The target is a rhodanese-like protein from Cyanobacterium.

Target sequence: MNFNSINVQELAQILAEENQAIQLIDVREEMEAQIASIPQFKLLPLSKYEQWANKIKEEFNPELETIVICHHGIRSANMCQWLVAQGFKNVKNVVGGIDAYSIYVDNTINRY

Starting nanobody, numbered sequentially along the chain: EVQLVESGGGLVQAGGSLRLSCVASGITISNRVMAWYRQPPGNERDWVATIDDDGTFYADSVKGRFTVSRDNAKNTLYLQMNSLEPEDTATYYCWDFQEQIWGQGTLVTVSS

A model of the two together, with the target as the first chain:
């Protein structure tokens, strides 16, 4: 099973719909989130894997759409692959990450 | 099967340098999220640095002194450690996110 990709314009549309059934995960480190963040995303830093990984299917529903973001889209693509291996059925990676989101959607978000 | 083997640790004077290596087998390290962690004696494992294809990320305590890199042809992850301090004394571990595996560790002791 594979994951799909969305661009930041598609992400912006999804965020505007405010659909509570869509699960939004940010895998950046806490210090990165202090510089720039999209509030609707729940932060699961990859460096804290041992703290959250065993609970992933308790915290999130594998049947629901799950969108993953990071800084530039590489860490989140790896997370997407891991989520598919955990049985998540509808997983999407944000191409270009929060950096692309800052450039093309919301320039009030700091770049770093 | 899939193995990560660290080497390059040892005893070094404060202010000195070491380069750690992590040789992978059973996987190809390109395009993967990989990291270095360290475990100081009697303490929990701490994140040190992460590498993916679009960047490197560092804990504040090592920023500017440590550099993570990889050589895809040798299937090897590196950690260059400069300006070492006694507080850097720890067993250093290589980690691969996708397979969720750790190496056996290599001990670094920094004497004052």
């Amino acid at each position: 099973m594979n994951f799909n990709s969305i661009n930041v314009q598609e992400l912006a549309q999804i965020l505007a719909e405010e659909n509570q059934a869509i699960q939004l995960i940010d895998v950046r480190e806490e210090m990165e989130a202090q510089i720039a963040s999209i509030p609707q995303f729940k932060l699961l830093p990859l460096s804290k894997y041992e703290q959250w990984a065993n609970k992933i299917k308790e915290e999130f529903n594998p049947e629901l759409e799950t969108i993953v973001i990071c800084h530039h889209g590489i860490r989140s693509a790896n997370m997407c692959q891991w989520l598919v291996a955990q049985g998540f059925k509808n997983v999407k990676n944000v191409v270009g990450g929060i950096d692309a989101y800052s450039i093309y959607v919301d320039n009030t978000i700091n770049r770093y | 099967e899939v193995q990560l083997v660290e080497s390059g640790g040892g005893l070094v004077q404060a202010g000195g340098s070491l380069r750690l290596s992590c040789v992978a087998s059973g996987i190809t390290i390109s395009n993967r999220v990989m990291a270095w962690y360290r475990q100081p004696p009697g303490n929990e494992r701490d994140w040190v640095a992460t590498i993916d294809d679009d960047g490197t990320f560092y804990a504040d305590s090592v920023k500017g002194r440590f550099t993570v890199s990889r050589d895809n042809a040798k299937n090897t992850l590196y950690l260059q450690m400069n300006s070492l301090e006694p507080e850097d004394t720890a067993t250093y571990y290589c980690w691969d996110f996708q397979e969720q595996i750790w190496g056996q560790g290599t001990l670094v002791t920094v004497s004052s």

All structures and binding outcomes here are computed, and none has been measured.

What does Phe97Gln do in the nanobody's CDR3 loop? The starting design has no reliable placement on the target, so Phe97's partners are unknown.

Prediction: The variant ranks worse and is dropped. Its placement is also uncertain, so contacts cannot explain why.

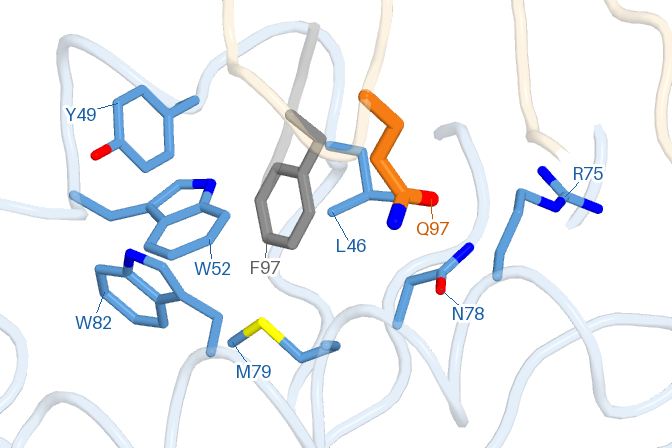
Phe97Gln, with the old side chain gray, the new one orange, and target residues including Tyr49, Met79 and Trp82 blue. Dashes in these pictures mark polar contacts in a single prediction; only those that persist from model to model count as bonds in the text.

How does the starting design respond to Arg32Lys in CDR1 plus Asp54Asn in CDR2, where contacts are likewise unknown?

Prediction: The pair is inferior by the score, and the starting design stays. No clear binding mode emerges to implicate either mutation.

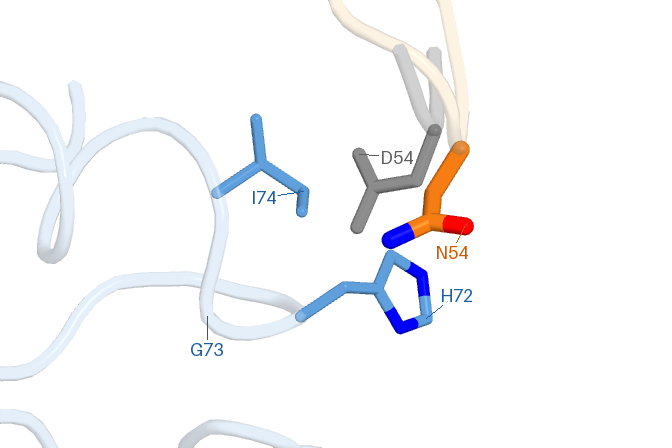
Asp54Asn beside target His72, Gly73 and Ile74.

What about Asp54Glu alone, which keeps the charge and lengthens the side chain by one carbon?

Prediction: It ranks better and becomes the best design so far. The nanobody now has a well-defined position, with Glu54 hydrogen-bonding to target His71 and His72 and resting against His71 and Arg75. The extra reach probably makes this possible, despite the like charge of target Glu32 nearby.

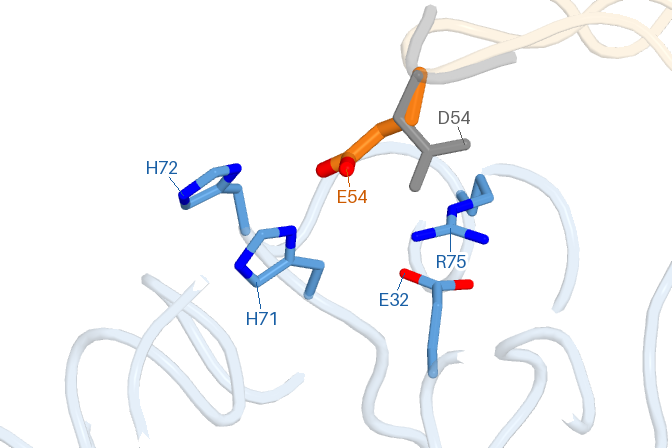
Asp54Glu with target Glu32, His71, His72 and Arg75, the old binder overlaid on the new pose.

Can Glu54Thr put a small hydroxyl side chain to work at those histidines and that arginine?

Prediction: This variant is predicted to bind far more weakly, and its placement becomes uncertain. Threonine can form hydrogen bonds, but likely misses glutamate's combination of length and charge.

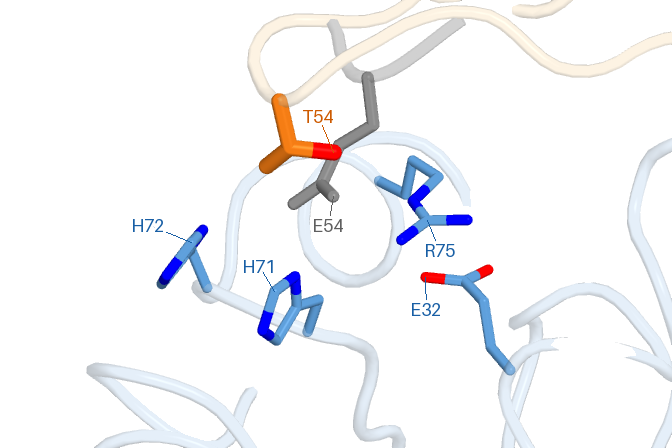
Glu54Thr near target Glu32, His71, His72 and Arg75.

Binder Arg32 only grazes target Asn78, while Phe97 nestles among target Leu46, Tyr49, Trp52, Asn78, Met79 and Trp82. What follows from Arg32Ser with Phe97Glu?

Prediction: The pair ranks far worse, with no dependable binding mode. Burying a charge in that largely hydrophobic patch is plausibly costly, though losing the arginine may also matter.

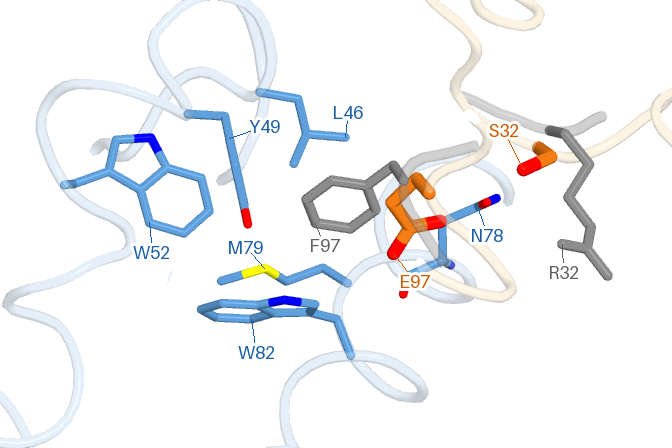
Phe97Glu and Arg32Ser overlaid on the earlier pose, with target residues including Tyr49, Asn78 and Trp82.

Does Arg32His alone matter, given the arginine's glancing contact with target Asn78?

Prediction: It is predicted to be very damaging, and the model no longer settles on a placement. So light a contact does not account for this result.

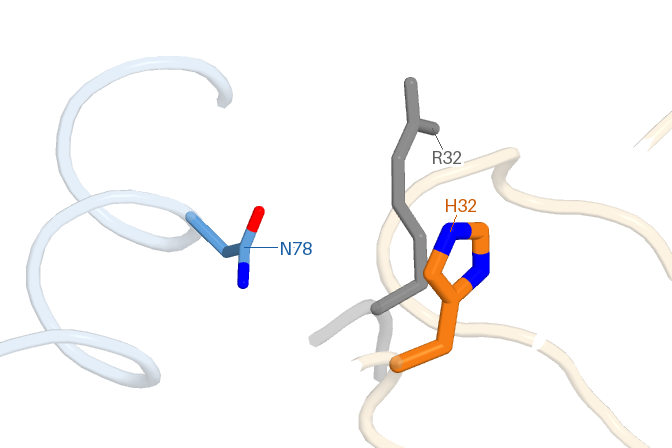
Arg32His next to target Asn78.

Binder Val33 lies against target Asn78 and hydrogen-bonds to it through the backbone. How does Val33Ile fare at this CDR1 position?

Prediction: It ranks worse, leaving the pose unresolved. The added bulk may push the backbone away from its partner.

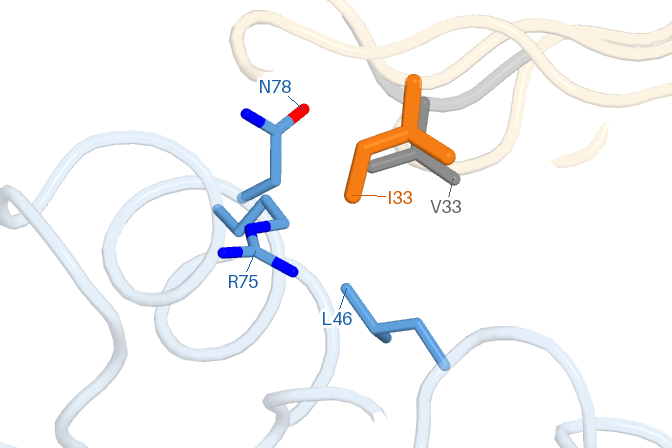
Val33Ile among target Leu46, Arg75 and Asn78.

In CDR3, Trp95 leans on target Tyr49, and Gln98 on target Gln81. What happens with Trp95Leu and Gln98Asn?

Prediction: Binding is predicted to be much weaker, and the new contacts cannot be assigned. Both side chains shrink, so either could be losing useful packing.

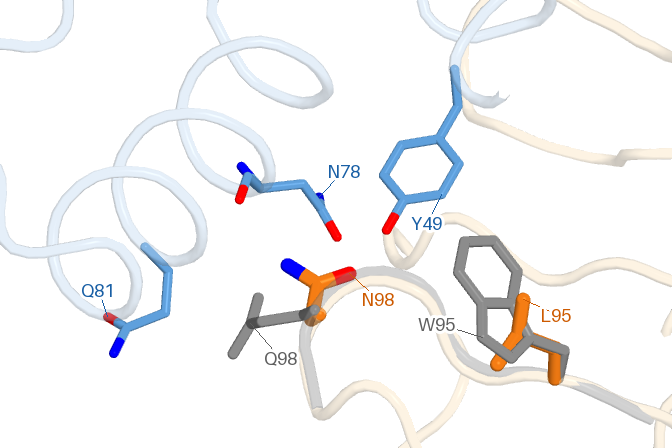
Trp95Leu and Gln98Asn overlaid on the earlier pose, with target Tyr49, Asn78 and Gln81.

Phe57 in CDR2 touches target Glu29 and Ser47. What is the effect of removing its ring with Phe57Leu?

Prediction: The mutation is predicted to be tolerated, ranking about the same, and is not adopted. Leu57 keeps only the Glu29 contact. Elsewhere, binder Tyr37 loses its hydrogen bond to target Glu50 while binder Val33 gains contact with target Arg75, which may compensate.

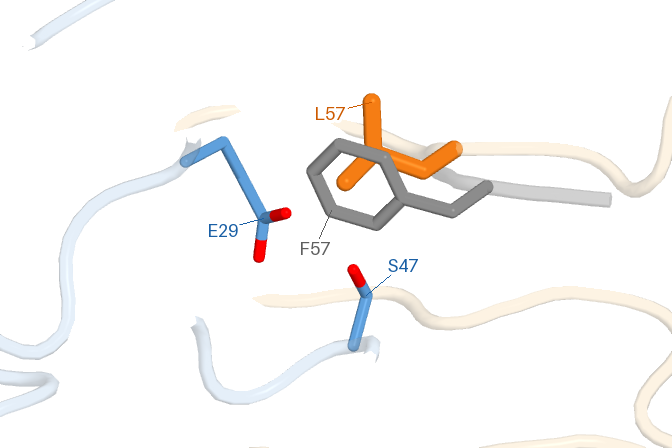
Phe57Leu beside target Glu29 and Ser47.

And what if that same ring gains a hydroxyl, through Phe57Tyr?

Prediction: The variant is far superior by the score, so Tyr57 joins Glu54 in the best design so far. It still touches target Glu29 and Ser47, leaving the gain unexplained by contacts. A more polar ring may simply suit these polar neighbours.

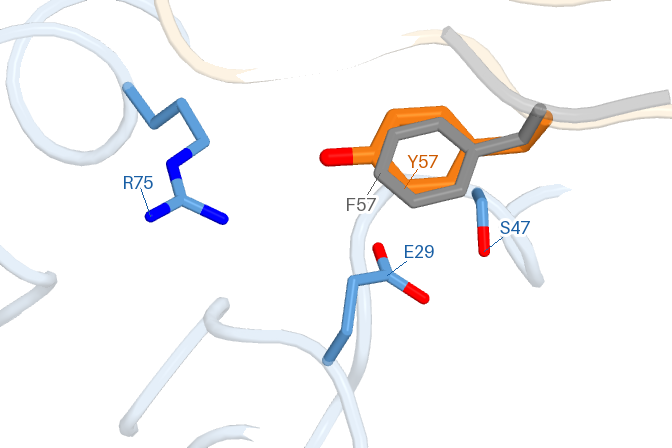
Phe57Tyr with target Glu29, Ser47 and Arg75.

Asp52 in CDR2 forms a salt bridge with target Arg75, close to the negatively charged target Glu29. How does Asp52Leu do alongside Arg32Ser, at the fringe of target Asn78?

Prediction: Together they rank far worse, and the binding mode is unclear. Losing the salt bridge could outweigh any relief from repulsion, but replacing Arg32 with histidine is damaging by itself, so neither mutation can be singled out.

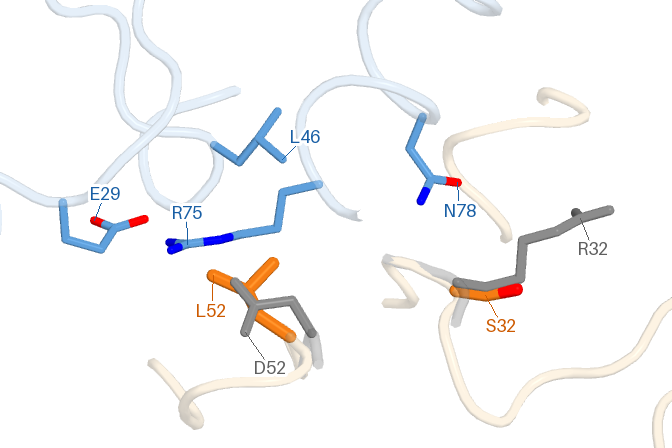
Asp52Leu and Arg32Ser with target Glu29, Leu46, Arg75 and Asn78.

Gln100 in CDR3 hydrogen-bonds to target Tyr49 and rests on target Trp82. What does Gln100Val bring?

Prediction: It is predicted to bind much more weakly, with no trustworthy placement. The likely problem is that valine's short, nonpolar side chain cannot make the hydrogen bond.

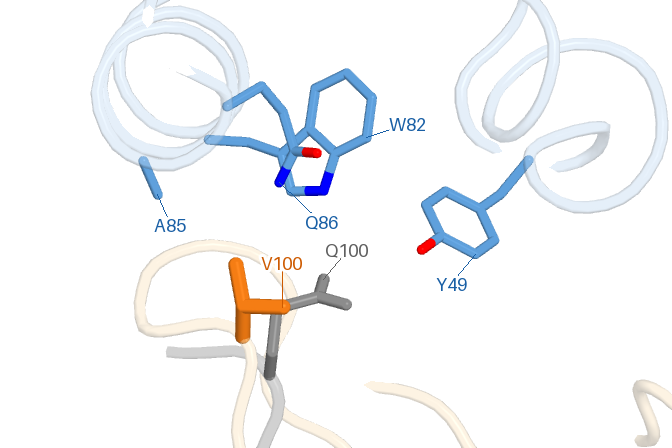
Gln100Val near target Tyr49, Trp82, Ala85 and Gln86.

How does Gln100Val behave when paired with Phe97Leu, which changes the residue in the target's hydrophobic patch?

Prediction: This variant is far inferior by the score, and its pose is uncertain. Gln100Val alone already causes a large drop, so little can be learned about leucine.

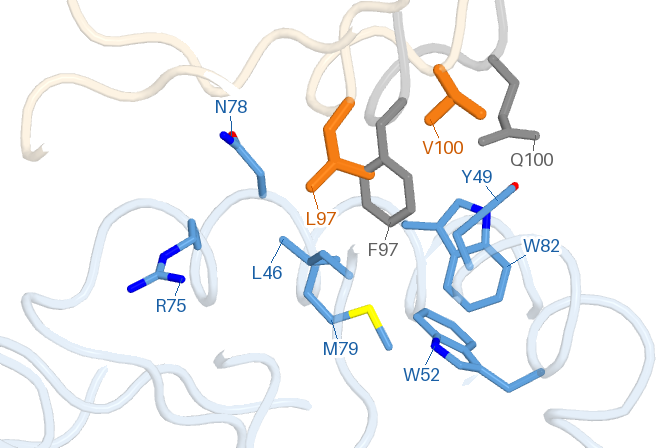
Phe97Leu and Gln100Val with target residues including Leu46, Tyr49, Met79 and Trp82.

Asn31 in CDR1 contacts target Ile74 and makes a backbone hydrogen bond to target Asn78. What comes of Asn31Asp plus Gln98Ala, which trims the side chain facing target Gln81?

Prediction: The pair is predicted to be advantageous, and both mutations are carried forward. Asp31 keeps the backbone bond but loses the Ile74 contact. Ala98 still touches Gln81, which now hydrogen-bonds to binder Glu99. That bond may help, although the two mutations' effects cannot be separated.

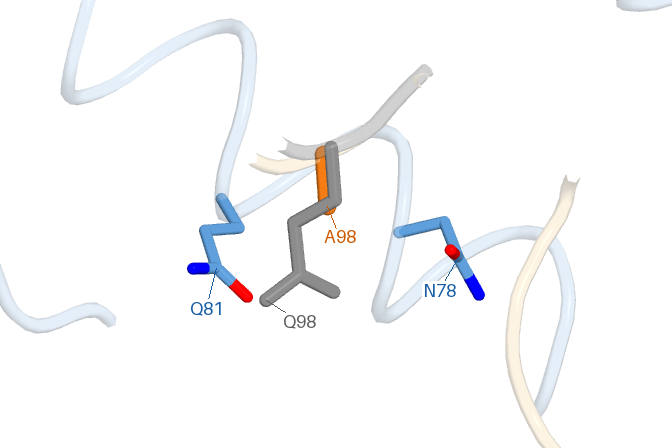
Gln98Ala beside target Asn78 and Gln81.

Ser30 in CDR1 has no consistent contact with the target. Does the long, charged side chain of Ser30Arg change things?

Prediction: The ranking is essentially unchanged, and serine stays. Binder Asp31 picks up contact with target Ile74, but Arg30 finds no lasting partner, which probably explains the indifference.

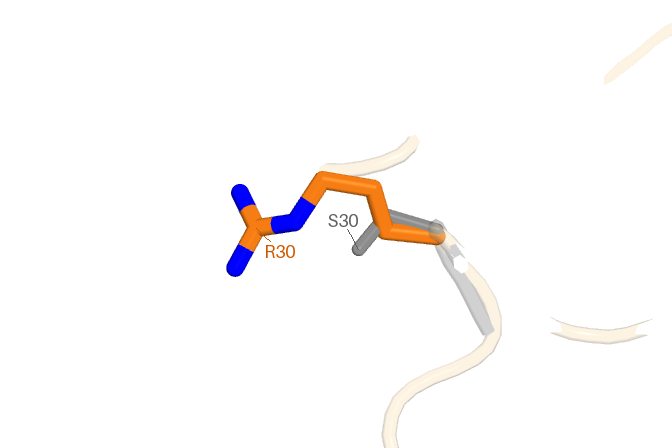
Ser30Arg, with no target residue close enough to draw.

With binder Phe97 in the hydrophobic patch and Glu99 bonded to target Gln81, what do Phe97Met and Glu99Ser do?

Prediction: The variant is predicted to bind more tightly and becomes the best design so far. Met97 meets target Leu46, Tyr49, Asn78, Met79 and Trp82, but not Trp52, and Ser99 has no steady partner. Binder Val33 gains contact with target Leu46, framework Trp47 reaches target Glu50, and binder Gln100 hydrogen-bonds to target Gln86. Flexible methionine may let the interface settle, though removing the glutamate could matter as much.

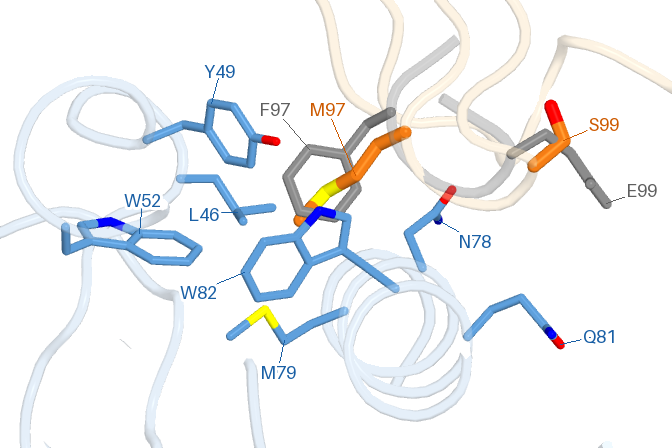
Phe97Met and Glu99Ser with target residues including Tyr49, Met79, Gln81 and Trp82.

Binder Glu54 now hydrogen-bonds to target His71 and forms a salt bridge with Arg75, while binder Gln100 hydrogen-bonds to target Trp82 and Gln86. What about Glu54Lys with Gln100Met?

Prediction: The pair ranks far worse and cannot be placed reliably. Lysine may repel Arg75, and methionine lacks glutamine's polar amide, so either could be responsible.

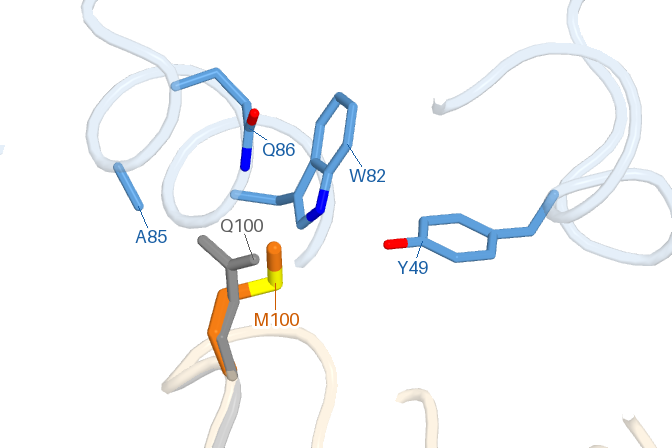
Gln100Met overlaid on the earlier pose, with target Tyr49, Trp82, Ala85 and Gln86.

The best design overall carries Asn31Asp, Asp54Glu, Phe57Tyr, Phe97Met, Gln98Ala and Glu99Ser. It ranks far better than the start, and its interface is modelled with confidence.

Final sequence: EVQLVESGGGLVQAGGSLRLSCVASGITISDRVMAWYRQPPGNERDWVATIDDEGTYYADSVKGRFTVSRDNAKNTLYLQMNSLEPEDTATYYCWDMASQIWGQGTLVTVSS

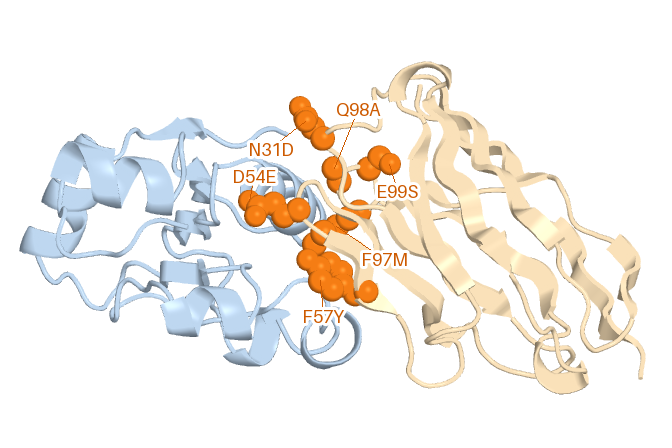
The final complex, with the target pale blue, the binder pale orange and the mutated side chains as orange spheres.

For this target, the predictions favor an acidic CDR2 facing its His71 and Arg75. Binder Asp53 and Glu54 form salt bridges with that arginine, and Asp52 lies against it. Glutamate does best of the residues tried at position 54, as does tyrosine at 57, beside target Glu29 and Ser47.

In CDR3, they favor a hydrophobic residue at 97 for the patch around target Tyr49, Met79 and Trp82, with Trp95 alongside and a hydrogen-bonding glutamine at 100. Methionine at 97 and small residues at 98 and 99 are supported only in combination. The binder backbone at 31 and 33 holds target Asn78, while framework Tyr37 and Trp47 meet target Glu50.

The predictions argue against shortening Glu54, enlarging Val33, putting a polar side chain at 97 or removing the amide at 100. They also favor keeping Arg32: it scarcely reaches the target, yet every variant that replaces it ranks worse.